The target was a bacterial ferredoxin.

Target sequence (residues written without a prefix): MPTIIFHSPDGSSHKVDARVGASAMETAVKVGVPGIVAECGGALSCATCHVFVDSAWIAATGIADEFEDEMLDDAETPRTPTSRLSCQIRVTDDLDGLELTIAPEQ

Starting antibody Fv (heavy chain H: and light chain L:, each numbered sequentially): VH: EVQLVESGGGLVQPGGSLRLSCAASGFKLRHYIIHWVRKAPGKGLEWVARIAIRRQRTRYADSVKGRFTISADTSKNTAYLQMNSLRAEDTAVYYCSRPMFFDGRYLEYWGQGTLVTVSS VL: DIQMTQSPSSLSASVGDRVTITCRASQDINLWLAWYQEKPGKAPKLLIYSASTLQSGVPSRFSGSRSGTDFTLTISSLQPEDFATYYCQQGGGLSMTFGQGTKVEIK

Predicted complex (target, then binder):
């Protein structure tokens, strides 16, 4: 199973097993990554769960498409070039070890 | 239990206006995208508009741009579709829908719909 | 706008038949496709999302697949409750679009 590493705003890190085909958001919710609910606006909506992709993983995760790009413009923490919505990152075997940082404000 | 209830449909003459309401319960509207989808008699489903509620960013189908306005009042947990300059081809059952919580593209919850009839 | 060409527009089938419905996107939409079931007097029901992922509570006789811009909904053994109209929907663009629908009728 691929693993994903979630870095929370408090500096903690959580390494979790992911199912291929699940989103990064779905993975974090299933495991109960501390702070993910509060960090993602309390409702865990795709429109609210902003993460930063570690620089080593940008090429493998790709860039936001038009739908996601529009939603990222609404993020409470201003977007950067590494910004994605965690619901839009689909886990594949190529993403084993993926590192994501949860944006401090959602 | 997530619920969406549409209201405000009715009979209106061409060129007239209606405002549809979508009352949401079981979730906080401000954290979601709300879509409107319509089904005209004898025709298929047609997406009409969406709003990402938090900052009220909107998108419209070309067929309704400039005539329809989607909005929301988070204090009432209600989304709206203001329909102006109505035409006969706008006759349809109008649904509001909330997407899956983990993907705003796919419409998981639907209201029962409200009928809008545009006729002289 | 991305156009979805759905076929056939209708079909007649018997209980137990294998039913196949197709949608073609006018451009690449990655996996961003859903299938819905609509019955008279009821709101549409999400069956499949991301081209092939079954929604919770949907029977396993429903499946979806993708080959390039061609997408297929399959019902492996049609049941009486499956007589309905089916729609594909793309979510790859800024605007959503639906296929024209496929009415599955009892033979």
């Amino acid at each position: 199973m691929p693993t994903i590493i979630f870095h929370s705003p408090d500096g903690s890190s959580h390494k979790v097993d992911a199912r291929v085909g699940a989103s990064a958001m779905e993975t974090a919710v299933k495991v109960g990554v501390p702070g993910i609910v509060a960090e993602c606006g309390g409702a865990l909506s795709c429109a609210t769960c902003h993460v930063f992709v570690d620089s080593a993983w940008i090429a493998a995760t790709g860039i936001a498409d038009e739908f996601e790009d529009e939603m990222l413009d609404d993020a409470e923490t201003p977007r950067t070039p590494t910004s994605r919505l965690s619901c839009q990152i689909r886990v594949t075997d190529d993403l084993d070890g993926l590192e994501l940082t949860i944006a401090p404000e959602q | 239990e997530v619920q969406l209830v549409e209201s405000g449909g009715g009979l209106v003459q061409p060129g007239g206006s209606l405002r549809l309401s979508c009352a949401a319960s079981g979730f906080k509207l401000r954290h979601y995208i709300i879509h409107w989808v319509r089904k005209a008699p004898g025709k298929g489903l047609e997406w009409v508009a969406r709003i990402a509620i938090r900052r009220q960013r909107t998108r419209y189908a070309d067929s309704v741009k400039g005539r329809f306005t989607i909005s929301a009042d988070t204090s009432k947990n209600t989304a709206y579709l203001q329909m102006n300059s109505l035409r006969a081809e706008d006759t349809a059952v109008y649904y509001c829908s909330r997407p899956m919580f983990f993907d705003g593209r796919y419409l998981e919850y639907w209201g029962q719909g409200t009928l809008v009839t545009v006729s002289s | 706008d991305i156009q979805m060409t759905q076929s056939p527009s209708s079909l007649s089938a018997s209980v137990g038949d294998r039913v196949t419905i197709t949608c073609r996107a006018s451009q690449d939409i990655n996996l961003w496709l859903a299938w819905y079931q609509e019955k008279p007097g009821k709101a549409p029901k999400l069956l499949i999302y991301s081209a092939s992922t079954l929604q919770s509570g949907v029977p396993s006789r429903f499946s979806g697949s993708r080959s390039g811009t061609d997408f297929t909904l399959t019902i492996s053994s049609l049941q009486p409750e499956d007589f309905a109209t089916y729609y594909c929907q793309q979510g790859g663009g800024l605007s959503m679009t639906f296929g024209q629908g496929t009415k599955v009728e009892i033979k």

All structures and binding effects described here were computed, not measured, and may be mistaken.

## Mutant 1

Predicted affinity for the H:Phe101Asp, L:Trp32Asn mutant went up. In CDR-H3, H:Phe101 had packed against Leu44 and made a backbone hydrogen bond with Cys46, whereas the aspartate only grazed the Cys40–Ala43 loop. In CDR-L1, a loosely placed tryptophan gave way to an asparagine that hydrogen-bonded to Asp65. New backbone bonds also joined H:Gly104 to Ala43, and L:Gly92 to Glu66 and Phe67. Removing aromatic bulk may have let the loops settle differently, though neither substitution could be credited alone. This mutant became the parent.

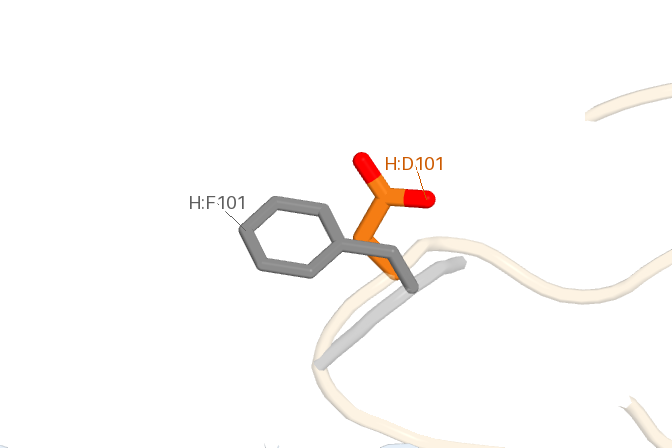
H:Phe101Asp, with the old binder laid onto the new pose, the old side chain gray and the new orange; target residues, blue elsewhere, are too distant to be drawn. Each close-up shows one of several predicted models, with close polar atoms joined by dashes; some don't hold up in repeat predictions, and the text doesn't count them.

## Mutant 2

With H:His31Asn and L:Leu94Ile, the binder was predicted to bind about as before. In CDR-H1, the asparagine lost the histidine's packing on Glu39 but kept the backbone hydrogen bond to Ser45. In CDR-L3, the isoleucine drew back from Glu66 and Glu70. New packing of H:Phe102 against Glu26 perhaps offset these losses. The parent was retained.

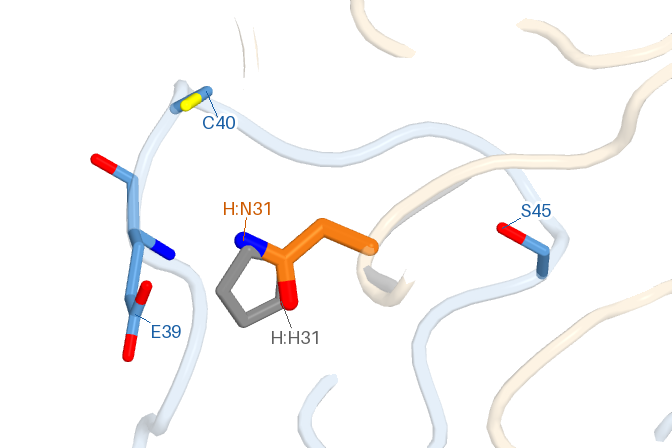
H:His31Asn near Glu39, Cys40 and Ser45, with the old binder laid onto the new pose.

## Mutant 3

With H:Tyr32Arg and L:Gly91Glu, the modelled association deteriorated sharply, and no reliable pose emerged. H:Tyr32 had only brushed Ala43 and Ser45, and L:Gly91 had only brushed Phe67, so lost contacts hardly explained the result. A glutamate in place of glycine might have crowded CDR-L3 or been repelled by the acidic residues around Phe67. Both substitutions were discarded.

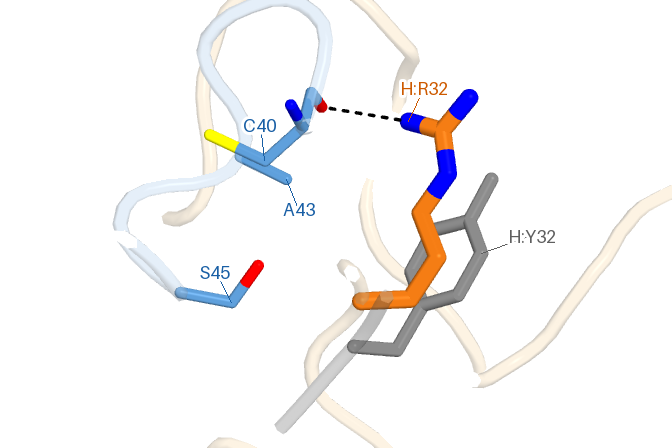
H:Tyr32Arg beside Cys40, Ala43 and Ser45.

## Mutant 4

The H:Ile33Trp mutant behaved as a severely compromised binder in the prediction and could not be placed with confidence. The CDR-H1 isoleucine had packed against Ser45 and Phe67. The much larger indole probably did not fit between them, and isoleucine was kept.

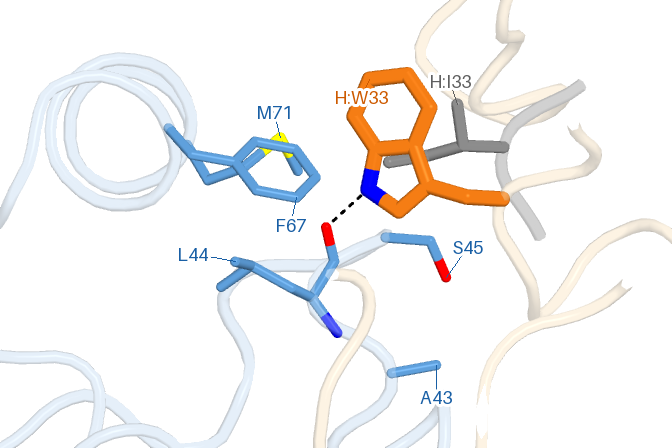
H:Ile33Trp among Ala43, Leu44, Ser45, Phe67 and Met71.

## Mutant 5

Set against the parent, the H:Arg55Lys, H:Gly104Pro mutant showed superior predicted binding. In CDR-H2, the lysine preserved the arginine's packing on Asp74 and added a salt bridge to Glu76, as did neighboring H:Arg54. The proline gave up the glycine's backbone bond to Ala43 but packed against Gly42, Leu44 and Phe67, while H:Asp103 gained a hydrogen bond to Gln88. Added nonpolar contact and charge pairing together seemed to outweigh the loss of CDR-H1 contacts with Glu39 and Ser45. Both substitutions were carried forward.

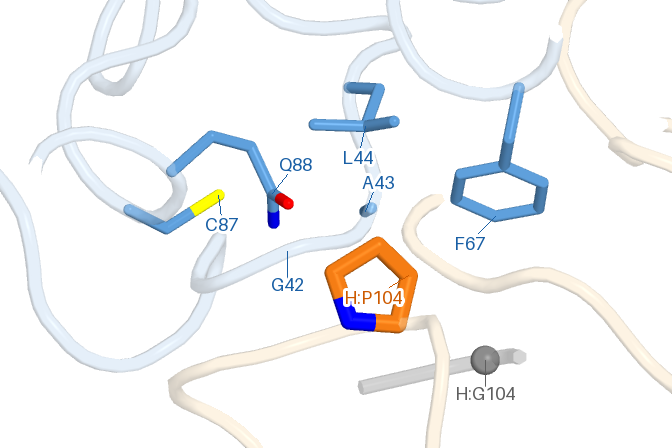
H:Gly104Pro with Gly42, Ala43, Leu44, Phe67, Cys87 and Gln88.

## Mutant 6

Bearing H:Tyr32Arg and L:Leu94Pro, the binder was expected to bind less strongly. The arginine traded the tyrosine's hydrogen bond to the Glu39 backbone for bonds to the backbone of Ala43 and Leu44, and packed on Leu44 and Ser45. The proline still touched Glu66 but lacked the leucine's reach to Glu70, and H:Arg57 lost its salt bridge to Asp74. The added hydrogen bonds apparently did not compensate, and the parent stood.

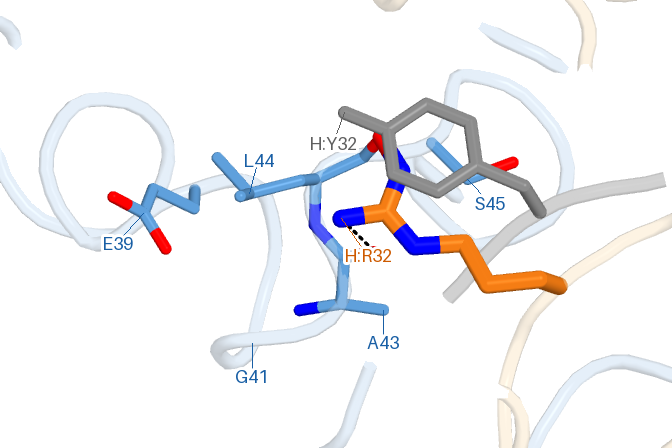
H:Tyr32Arg along Glu39, Gly41, Ala43, Leu44 and Ser45.

## Mutant 7

Predicted affinity fell for the H:Asp101Asn, H:Pro104Asn mutant. H:Asn101 exchanged a backbone bond with Gly42 for one with Cys46 and packed on Leu44. H:Asn104 lay against Cys46 and Phe67, giving up the proline's contacts with Gly42 and Leu44, and L:Ser50 lost a hydrogen bond to Arg90. Placing an amide against a nonpolar surface, with no hydrogen bond in return, may have been costly. Neither substitution was kept.

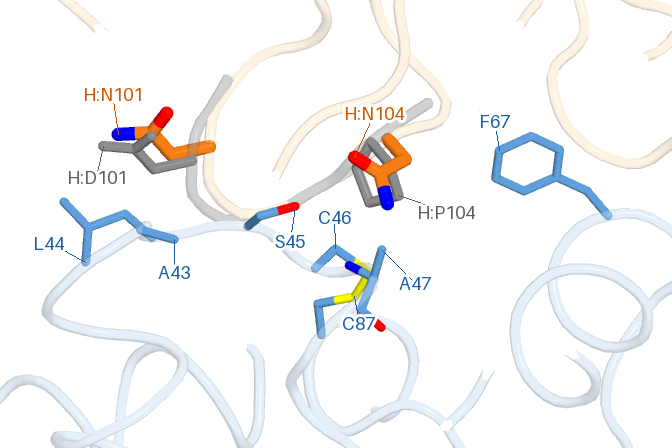
H:Pro104Asn and H:Asp101Asn near the Ala43–Ala47 loop, Phe67 and Cys87.

## Mutant 8

Given H:Arg57Ile alone, the binder was predicted to engage the target more readily. The CDR-H2 arginine had packed on Glu70 and Asp74 and formed a salt bridge with the latter. Isoleucine sacrificed that bridge but extended the packing to Asp73. H:Ala52 now met Asp74, H:His31 met Thr48, and H:Arg30 replaced H:Arg54 as a salt-bridge partner of Glu76. Even on this acidic helix, a compact side chain seemed to be worth more than a flexible charged one. This mutant became the parent.

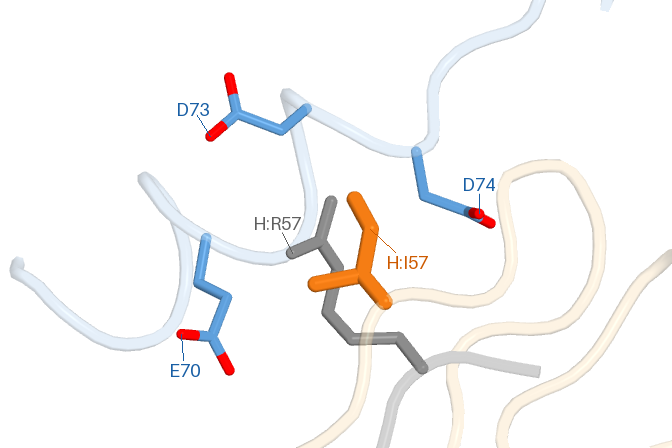
H:Arg57Ile against Glu70, Asp73 and Asp74.

## Mutant 9

With H:Tyr32His and H:Asp103Ser, the computed association weakened greatly, leaving no trustworthy pose. The tyrosine had packed on Ser45, and the aspartate had hydrogen-bonded to Gln88. Both replacements were shorter and may have fallen short of these partners, but their effects could not be separated. The parent was unchanged.

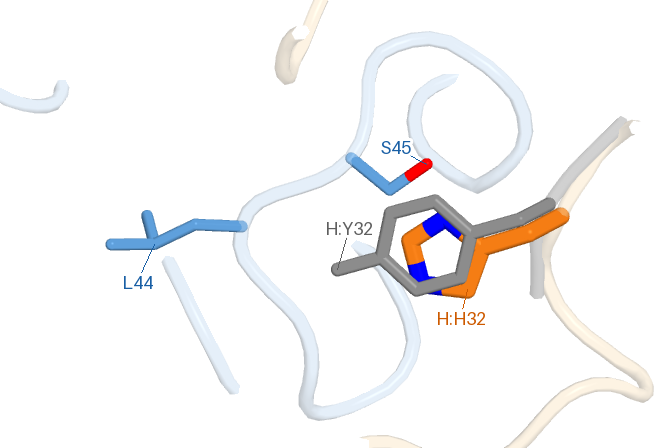
H:Tyr32His near Leu44 and Ser45, with the mutant laid onto the parent's pose.

## Mutant 10

On the current parent, H:Ile33Trp again behaved as a much poorer binder in the model, with no dependable pose. The isoleucine now rested on Met71. The same result in two backgrounds strengthened the inference that the site had no room for tryptophan, and the substitution was dropped.

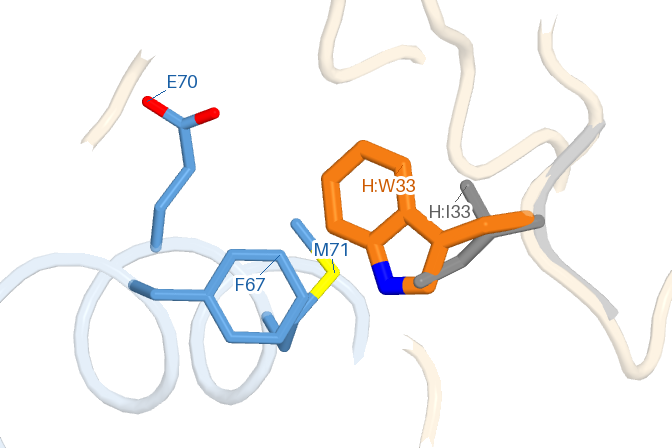
H:Ile33Trp near Phe67, Glu70 and Met71, with the mutant laid onto the parent's pose.

## Mutant 11

The H:Pro104Leu, L:Gly92Thr mutant was compared with the parent, and its predicted binding proved superior. The proline had touched Cys46 and Phe67; leucine kept these and also reached Ala47 and Met71, apparently filling a hydrophobic patch between loop and helix. Where L:Gly92 had merely skimmed Asp65, threonine packed against it and made a backbone hydrogen bond with Phe67. L:Asn32 also regained its bond to Asp65. The pair was carried forward.

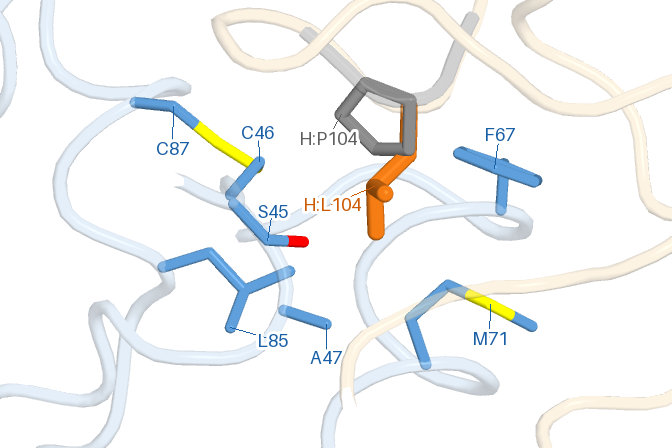
H:Pro104Leu among Ser45, Cys46, Ala47, Phe67, Met71, Leu85 and Cys87.

## Mutant 12

Carrying H:Asp103Ser and H:Leu104Pro, the binder was predicted to bind far less strongly, and its pose was unresolved. The aspartate had both hydrogen-bonded to Gln88 and paired with Arg90, and a neutral serine could not supply that salt bridge. Proline simultaneously shrank the side chain on the hydrophobic patch. Both were rejected.

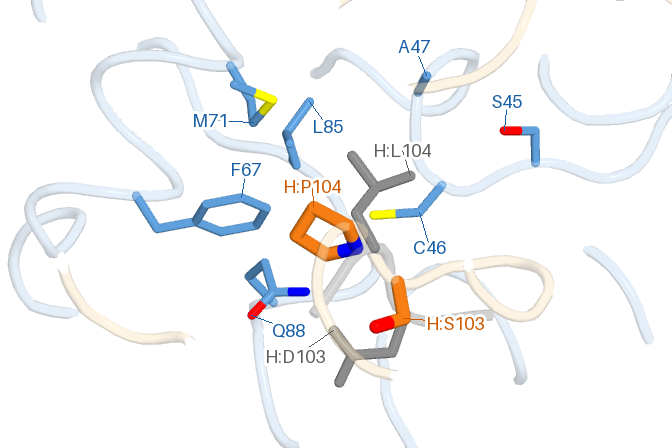
H:Leu104Pro and H:Asp103Ser near Cys46, Ala47, Phe67, Met71 and Gln88, with the mutant laid onto the parent's pose.

## Mutant 13

Predicted affinity dropped steeply for the H:Arg105Asn, L:Gly91Glu mutant, which gave no credible pose. H:Arg105 had formed a salt bridge with Asp65, packed on Phe67 and hydrogen-bonded to Gln88, a combination that a short, neutral asparagine was unlikely to reproduce. Replacing L:Gly91, at the edge of Phe67, added negative charge near the same acidic region. Either change could have been responsible, and the parent was kept.

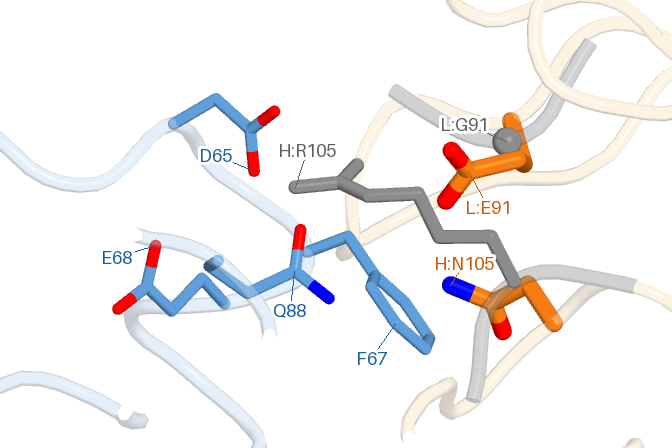
H:Arg105Asn and L:Gly91Glu near Asp65, Phe67, Glu68 and Gln88, with the mutant laid onto the parent's pose.

## Mutant 14

With H:Arg30Glu and H:Leu104Arg, the binder was expected to bind much less readily and could not be docked reliably. The first substitution reversed the charge of a residue paired with Glu76, presumably turning attraction into repulsion. The second put a charged group where leucine had covered Cys46, Ala47, Phe67 and Met71. Neither was adopted.

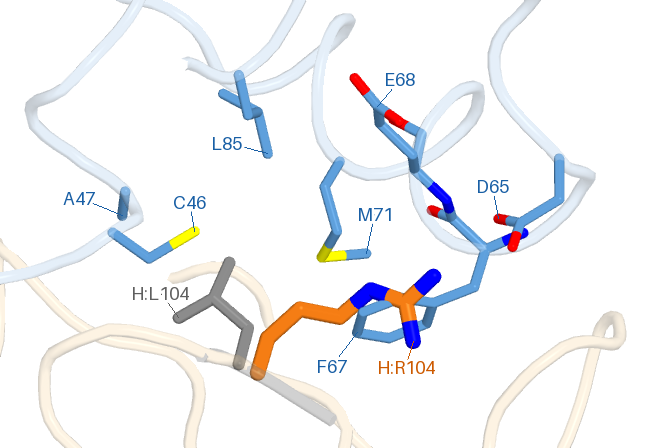
H:Leu104Arg near Cys46, Ala47, Asp65, Phe67, Glu68 and Met71, with the mutant laid onto the parent's pose.

## Mutant 15

With H:His31Phe and H:Ile57Met, the modelled association declined. Phenylalanine retained the Ser45 backbone bond and the Thr48 contact but lost Ala43. Methionine still lay on Asp73 and Asp74 but left Glu70, and H:Arg54 lost its hydrogen bond to the Asp74 backbone. Despite new packing by H:Arg54 and H:Arg59, the fit appeared poorer, so hydrophobicity alone did not seem sufficient. The parent remained.

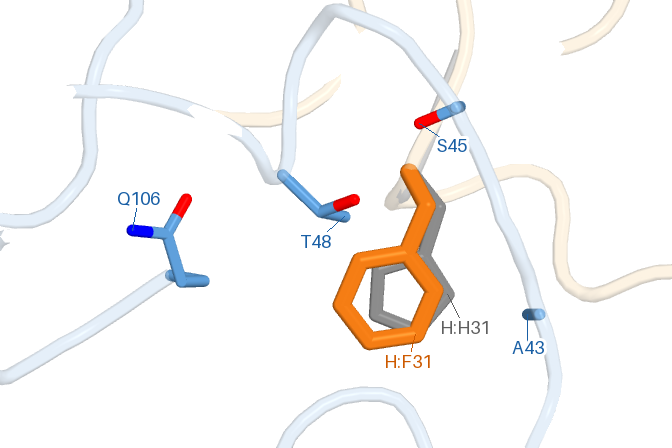
H:His31Phe with Ala43, Ser45, Thr48 and Gln106.

## Mutant 16

The single mutant H:Leu104Pro behaved as a weaker binder in the prediction. Proline touched only Phe67, relinquishing Cys46, Ala47 and Met71, and H:Arg54 again lost its bond to the Asp74 backbone. This isolated a contribution from leucine, which was retained. The milder decline than in mutant 12 also implied that H:Asp103Ser had done harm there.

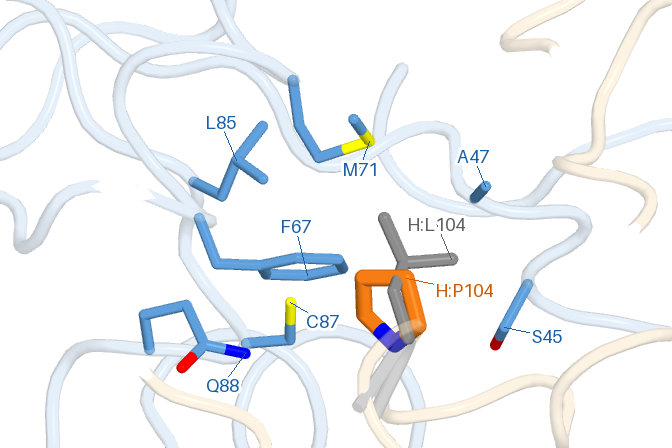
H:Leu104Pro among Ser45, Ala47, Phe67, Met71, Leu85, Cys87 and Gln88.

## What the predictions favored

The best design was mutant 11, which had a confidently modelled interface and far better predicted binding than the start. It carried H:Arg55Lys, H:Arg57Ile, H:Phe101Asp, H:Gly104Leu, L:Trp32Asn and L:Gly92Thr.

Final sequence: VH: EVQLVESGGGLVQPGGSLRLSCAASGFKLRHYIIHWVRKAPGKGLEWVARIAIRKQITRYADSVKGRFTISADTSKNTAYLQMNSLRAEDTAVYYCSRPMDFDLRYLEYWGQGTLVTVSS VL: DIQMTQSPSSLSASVGDRVTITCRASQDINLNLAWYQEKPGKAPKLLIYSASTLQSGVPSRFSGSRSGTDFTLTISSLQPEDFATYYCQQGTGLSMTFGQGTKVEIK

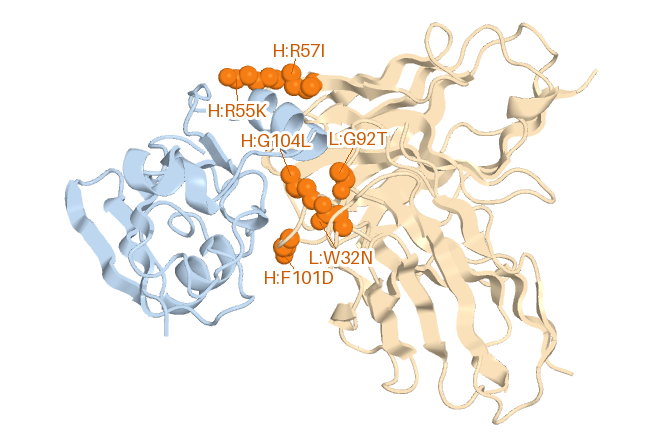
The final complex, with the target pale blue, the binder pale orange and the side chains that differ from the start as orange spheres.

The predictions favored medium-sized aliphatic side chains at three positions: leucine at H:104 over Cys46, Ala47, Phe67 and Met71, isoleucine at H:33 against Met71, and isoleucine at H:57 along Glu70, Asp73 and Asp74. Single substitutions supported each preference.

Around this core, the best model matched the target's charges. H:Arg105 paired with Asp65, H:Arg50 and H:Arg59 with Glu70, H:Arg30 with Glu76, and H:Asp103 with Arg90 while also bonding to Gln88. Small polar residues at L:32 and L:92 met Asp65, although their benefit was seen only alongside other changes.

The clearest choices to avoid were tryptophan at H:33, a return to proline at H:104 or arginine at H:57, and serine at H:103. On the weaker evidence of paired substitutions, the predictions also disfavored polar or charged side chains at H:104, replacement of H:Tyr32 or H:Arg105, and glutamate at H:30 or L:91, where it would face an already acidic surface.